Designing a minibinder against a cofilin-like protein from Haliotis

The target is a cofilin-like protein from Haliotis, possibly a single domain of it.

Target sequence: MASGITLDEEALDFIAKDTKGHVYKYVIFKINDKKTKICLDQIRLISDLGADCKTVEADKEEFKRLGEIVPKDNMRYIMYTYVDQTNNYQRSLIRWLGPDAKVNIRMVYASSENVIRNRLGGKLTKLMLEDEFQYPQDIFQAEDPQKKLSN

Starting minibinder: SLYVSKDKDGIIDIYLNGELVVTKDGDDFEVYPKKGYDVVVDDDIVVIFDSKGRSYGLQGNKVVVMENFDLLVNLDINDFETAEELSEELNKYV

Modelled complex:
């Protein structure tokens, strides 16, 4: 009676490969057109970044690049490795909502988030971004109590 | 059968087969658990899943009927003068 949407095998493999949480700068997941699976959309490896990539400034530039490829008429789940105020990598799960996304798209992503969130486990900063893909300064740079997840 | 009403205070009720399943009062949802239905609430959205592959969504004043999350209909409650008119239209798709 749940939505019936599951992670496809490729998406499961990508989650499993990031056992330390610091292999990918981001992994973008989407729900397929048939609305049966959460699928891999796009990735970026940390190893493909230049030197000195582990700074807040470099992180903001990568976040800006990611914002150029998210859809305006759809949603995505994004595993994003951000750089915190002490220059350490932290894992996040971003739910992106484009300003032109249709209501059924909002409903399918809302109904399916537990599927992907339950597989990620561990310490995970969760947030929703909508309308504009704005760097979430107050969340990514917060000290530990203020970095607690918001739904 | 699906029945959706909005009273003069803006409170929206959703009934399935004569039983109240969800009440929306502003930003607050009250869910009335029923056997055979699953309900997901997320922010300002509620989705009700029946046991037959249909789902029914409410966001703001928009009511939708879906089959496997493909829209069958998307109606604005405010476009109807009565709950009976709204519900009659919705049930063409249920």
């Amino acid at each position: 009676m749940a939505s019936g949407i599951t992670l496809d095998e490729e998406a499961l493999d990508f989650i499993a490969k990031d056992t330390k949480g610091h292999v990918y700068k981001y992994v973008i997941f989407k729900i397929n057109d048939k609305k049966t699976k959460i699928c891999l959309d796009q990735i970026r490896l940390i190893s493909d970044l230049g030197a000195d990539c582990k700074t807040v400034e470099a992180d903001k530039e990568e976040f800006k690049r990611l914002g150029e490829i998210v859809p305006k008429d759809n949603m995505r789940y994004i595993m994003y490795t951000y750089v915190d105020q002490t220059n350490n990598y932290q894992r996040s799960l971003i739910r992106w909502l484009g300003p032109d996304a249709k209501v059924n798209i909002r409903m399918v992503y809302a109904s399916s988030e537990n599927v992907i969130r339950n597989r990620l486990g561990g310490k995970l900063t969760k947030l929703m971004l909508e309308d504009e893909f704005q760097y979430p300064q107050d969340i990514f740079q917060a000290e530990d109590p203020q970095k607690k997840l918001s739904n | 059968s699906l029945y959706v009403s909005k009273d003069k205070d803006g409170i929206i009720d959703i009934y399935l087969n004569g039983e109240l399943v969800v009440t929306k009062d502003g930003d607050d949802f009250e869910v009335y658990p029923k056997k055979g239905y699953d309900v997901v609430v997320d922010d300002d959205i509620v989705v009700i899943f029946d046991s037959k592959g249909r789902s029914y969504g409410l966001q703001g004043n928009k009511v939708v009927v879906m089959e496997n999350f493909d829209l069958l209909v998307n109606l604005d409650i405010n476009d109807f003068e009565t709950a009976e008119e709204l519900s009659e239209e919705l049930n063409k798709y249920v």

All structures and binding changes described here are computed predictions, not measurements.

1. What happens when the binder takes D42L, F49M and L71W? Its Asp42 forms a salt bridge with target Arg95 and lies against Ala110, near Glu113; Phe49 rests on target Ser3 and Ser111, and Leu71 on Val103 and Asn104. The combination is computed to be unfavorable. Met49 and Trp71 additionally reach target Ala2 and Lys102, respectively, but Leu42 cannot pair with a charge, and binder Phe69 loses target Ile5. No single replacement can be blamed.

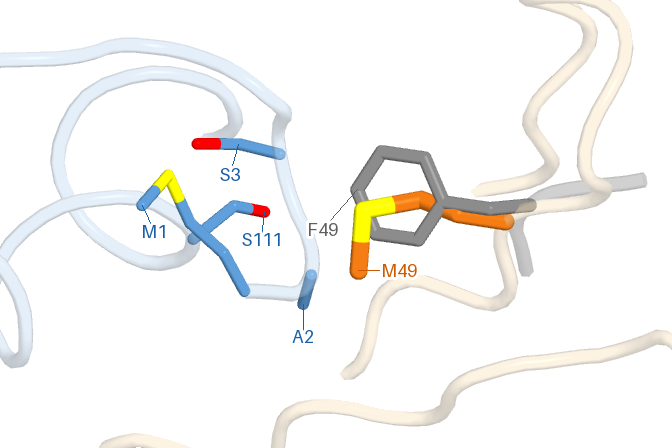
F49M beside target Ala2, Ser3 and Ser111, with the old side chain gray, the new one orange and target residues blue. Here and below, any dashes link polar atoms that lie close in one sampled model; the text goes by what most predictions agree on, which may be fewer bonds.

2. How do I45Q, M66Y and N68E fare? The binder's Ile45 and Met66 both contact target Met107, along with Arg106 and Asn104 respectively, while loop residue Asn68 grazes Lys35. The variant comes out far behind in the prediction, with no reliable placement on the target. Disturbing the hydrophobic cover of Met107 is a plausible cause.

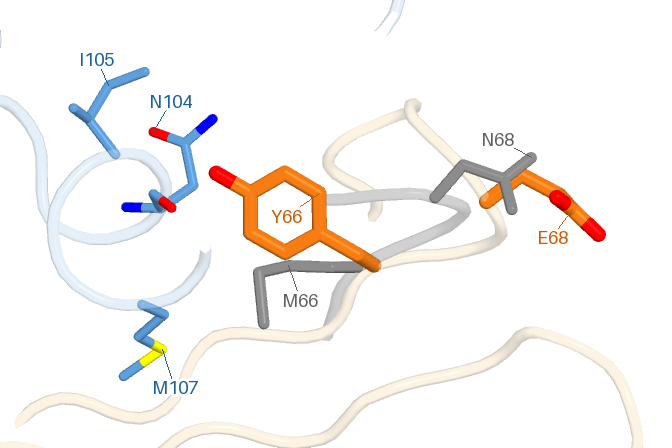
M66Y and N68E laid onto the earlier pose, near target Asn104, Ile105 and Met107.

3. What does Q59E do? Gln59, on a binder strand, only brushes the target's helical Val103, Arg106 and Met107. The replacement is predicted to improve binding and enters the baseline. Glu59 forms a salt bridge with Arg106, so adding a complementary charge with little change in shape probably explains the gain.

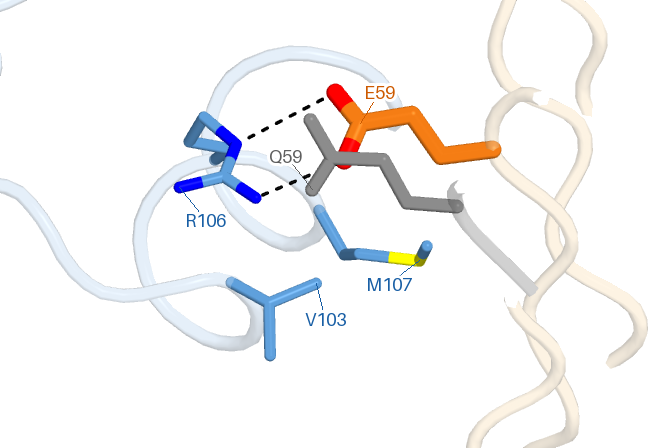
Q59E with target Val103, Arg106 and Met107.

4. Where do D43Y, M66Y and N74Y lead? Binder Asp43 lightly touches target Arg95, Met66 lies against Asn104 and Met107, and Asn74 skims Val103. The modelled interface deteriorates sharply, leaving the binder's position uncertain. M66Y, shared with step 2, is a suspect because a rigid ring may not fit there, but neither step isolates it.

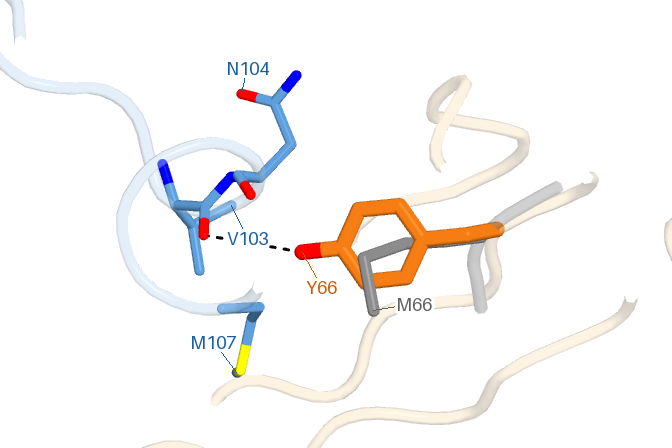
M66Y with target Val103, Asn104 and Met107.

5. What about D43Y with D44N and K62T? In the baseline, the binder's loop residue Asp43 grazes target Arg95, while Asp44 and strand residue Lys62 have no lasting target contact. This variant comes out ahead in the prediction, and all three replacements are kept. Tyr43 and Asn44 make no consistent contact and Thr62 just brushes target Val103, so the contacts do not explain the gain.

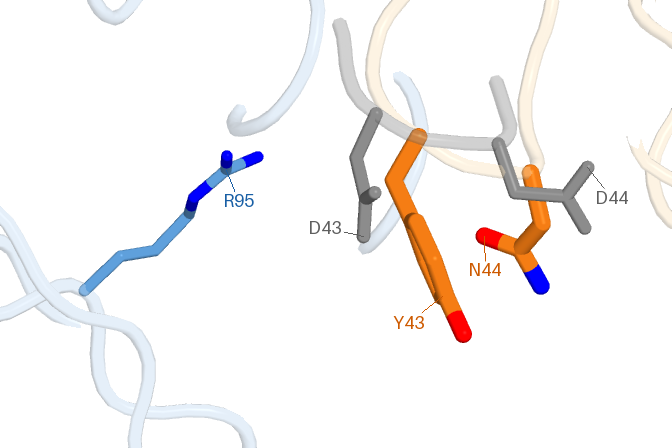
D43Y and D44N near target Arg95.

6. What is the effect of M66I alone? The binder's Met66 extends from a strand to target Asn104 and Met107. The replacement is computed to be strongly unfavorable. Ile66 keeps Asn104 but loses Met107. The site seems to need methionine's long, flexible chain, which neither branched isoleucine nor the tyrosine tried earlier reproduces.

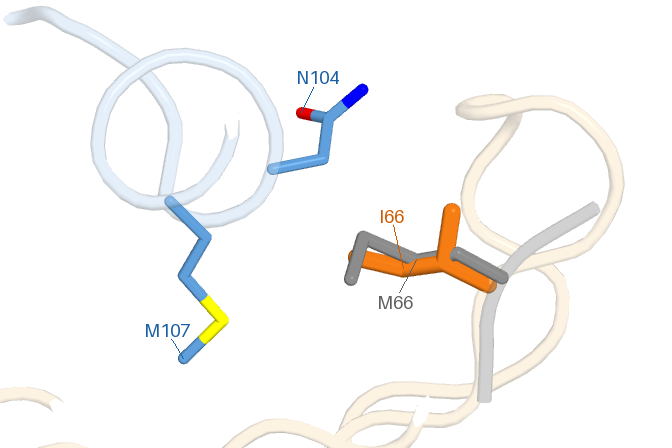
M66I with target Asn104 and Met107.

7. How does the binder respond to F49Y, E59D and L71I? Its Phe49 covers target Ala2, Ser3 and Ser111, Glu59 pairs with Arg106, and Leu71 meets Val103 and Asn104. Together they are predicted to impair binding greatly. Tyr49 keeps the same partners, and Asp59 retains the salt bridge while adding target Val103. Binder Ile71 loses Val103 and Ile45 loses target Ala110, but these shifts hardly explain so large a drop.

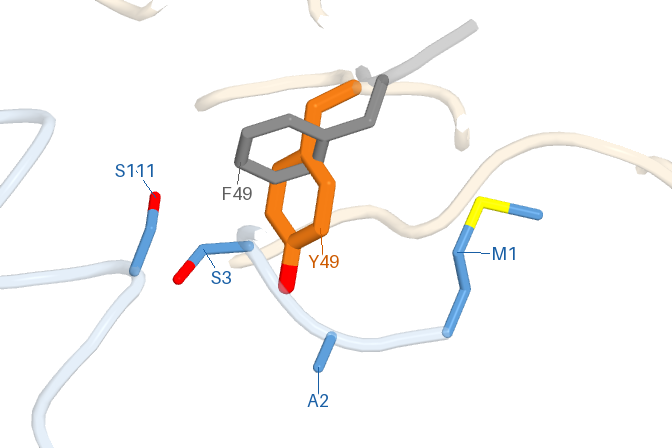
F49Y with target Ala2, Ser3 and Ser111.

8. What comes of V64I? Val64, on a binder strand, sits against target Val103 and Met107. The modelled interface deteriorates. Ile64 keeps both partners and adds target Asn104, so an extra contact need not help; the larger side chain may crowd a space that valine already fills.

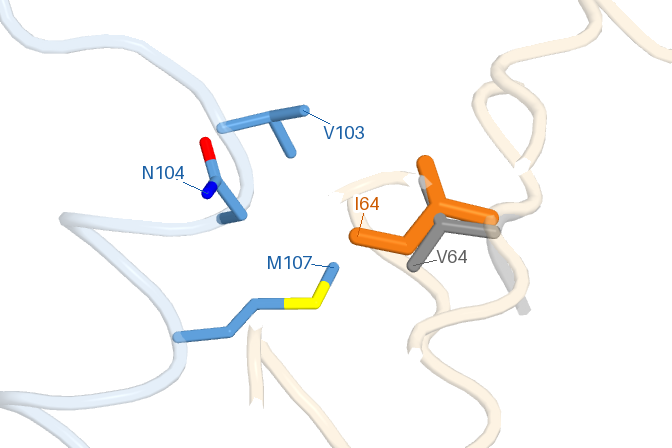
V64I with target Val103, Asn104 and Met107.

9. And what of G57A? The binder's Gly57, also on a strand, makes only glancing contact with target Met107. The variant comes out behind in the prediction. Ala57 and Glu59 now meet Met107, but binder Val64 loses it and Ile45 loses target Arg106. Glycine probably leaves room for Met107 to settle among the neighboring side chains.

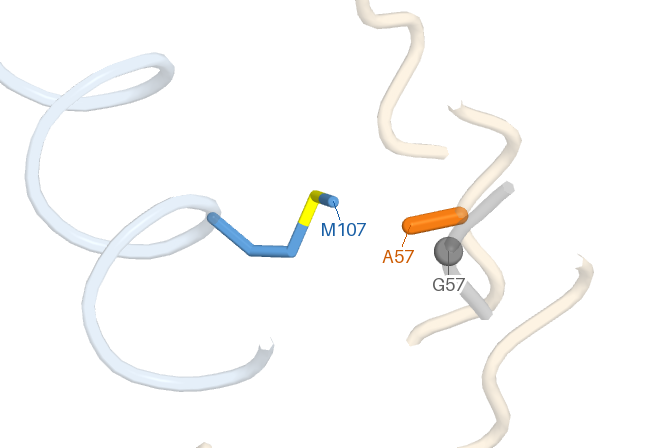
G57A beside target Met107.

10. How does D42N play out? The binder's Asp42 bridges to target Arg95 and touches Ala110, but lies near the like charge of Glu113. The modelled interface improves, and Asn42 joins the baseline. It hydrogen-bonds to Glu113 and the Ala110 backbone, while binder Tyr43 gains target Met75, Ala110 and its own hydrogen bond to Glu113. Exchanging repulsion for hydrogen bonds apparently outweighs the lost salt bridge.

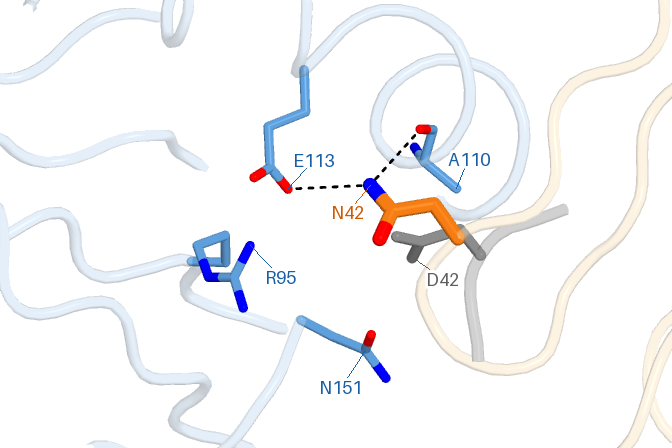
D42N with target Arg95, Ala110 and Glu113.

11. What follows from F49V, E59Y and V64Y? Binder Phe49 spans target Ala2, Ser3 and Ser111, Glu59 pairs with Arg106, and Val64 contacts Val103 and Met107. The set is predicted to impair binding. Val49 reaches only Ala2, and Tyr59 gives up the salt bridge. Tyr64 keeps its partners, but binder Leu71 loses target Val103 and Asn104, perhaps displaced by the ring. Any of these could contribute.

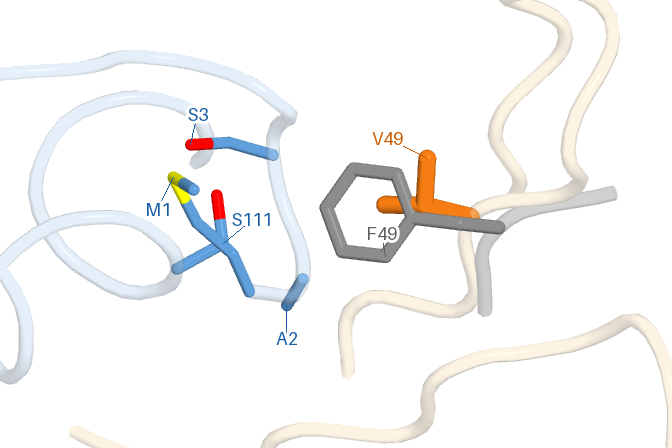
F49V with target Ala2, Ser3 and Ser111.

12. What does D70P bring? Asp70, on a binder strand, has only light contact with target Lys35 and Asn104 in the baseline. The replacement is computed to be unfavorable. Pro70 grazes only Asn104, and binder Asn42 loses its hydrogen bond to target Glu113, although Phe69 gains target Ile5. Proline's constrained backbone may distort the strand.

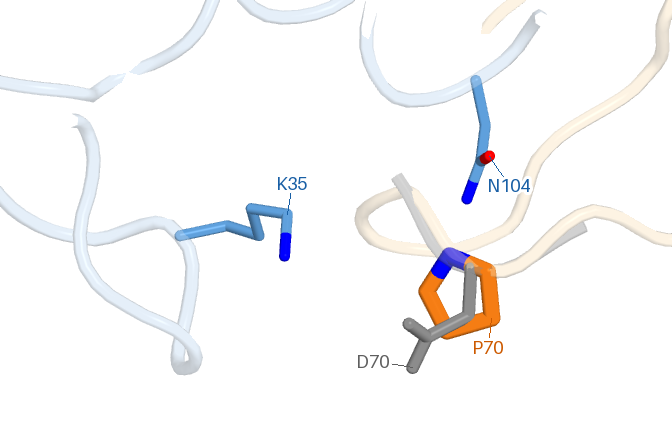
D70P with target Lys35 and Asn104.

13. How does D70Q compare with the baseline? It replaces the same binder aspartate at the fringe of target Lys35 and Asn104. Predicted binding is essentially unchanged, and Asp70 stays. Gln70 brushes the same residues, suggesting that the charge is dispensable and that proline's cost came from its backbone.

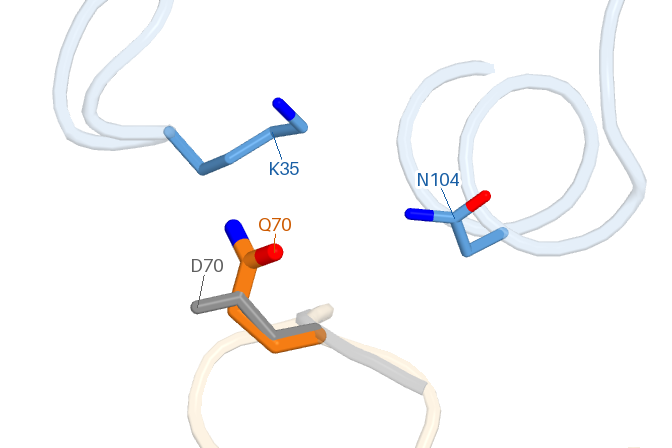
D70Q with target Lys35 and Asn104.

14. What results from N42D, Y43D and E59Q? Binder Asn42 hydrogen-bonds to target Ala110 and Glu113; Tyr43 bonds to Glu113 and lies across Met75, Arg95, Ala110 and Met128; Glu59 pairs with Arg106. The variant falls far behind in the prediction and docks differently. Asp42 now touches target Asn104, Asp43 pairs with Lys35, and Gln59 bonds to the Lys35 backbone. Restoring these starting residues probably removes the anchors that hold the baseline in place.

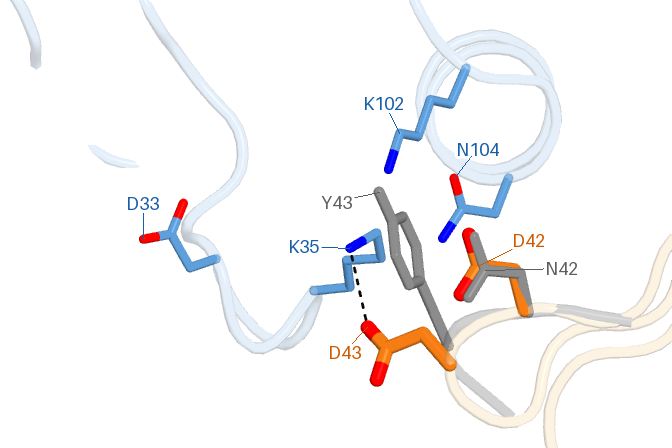
Y43D and N42D near target Lys35, Lys102 and Asn104, with the old binder laid onto the new pose.

15. How do V47I, V64S and L71I turn out? Binder Val47 rests on target Met107 and Ser111, Val64 on Val103 and Met107, and Leu71 on Val103 and Asn104. The modelled interface deteriorates. Both isoleucines keep their partners, but Ser64 makes only faint contact and binder Met66 loses target Asn104. Thinner hydrophobic packing at position 64 is a plausible cause, though it is not isolated.

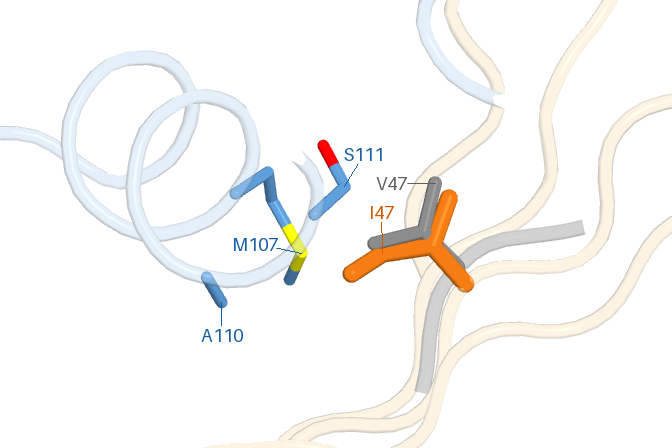
V47I with target Met107, Ala110 and Ser111.

The best design is the baseline from step 10, carrying D42N, D43Y, D44N, Q59E and K62T. It comes out far ahead of the start in the prediction, with a confidently modelled interface.

Final minibinder: SLYVSKDKDGIIDIYLNGELVVTKDGDDFEVYPKKGYDVVVNYNIVVIFDSKGRSYGLEGNTVVVMENFDLLVNLDINDFETAEELSEELNKYV

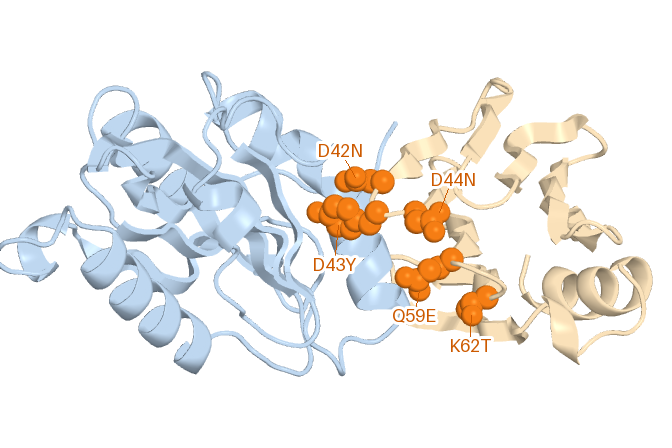
The final complex, with the target pale blue, the binder pale orange and side chains that differ from the start as orange spheres.

The predictions favor a closely fitted hydrophobic surface around target Met107 and its helical neighbors, supplied by binder Ile45, Val47, Val64, Met66 and Phe69. Position 66 appears to need a long, flexible side chain, position 64 a compact hydrophobic one, and position 57 the space that glycine leaves. Binder Leu71 extends this surface to target Val103 and Asn104, and Phe49 to Ala2, Ser3 and Ser111, though neither was varied alone.

Around this core, the predictions favor binder glutamate at 59 opposite target Arg106, a neutral amide at 42 facing Ala110 and Glu113, and tyrosine at 43, which in the final design reaches Met75 and Met128 and hydrogen-bonds to Glu113. Binder position 70 tolerates either aspartate or glutamine. The predictions argue against negative charge beside target Glu113, proline at binder position 70, and added bulk or branching around target Met107, even when it creates new contacts.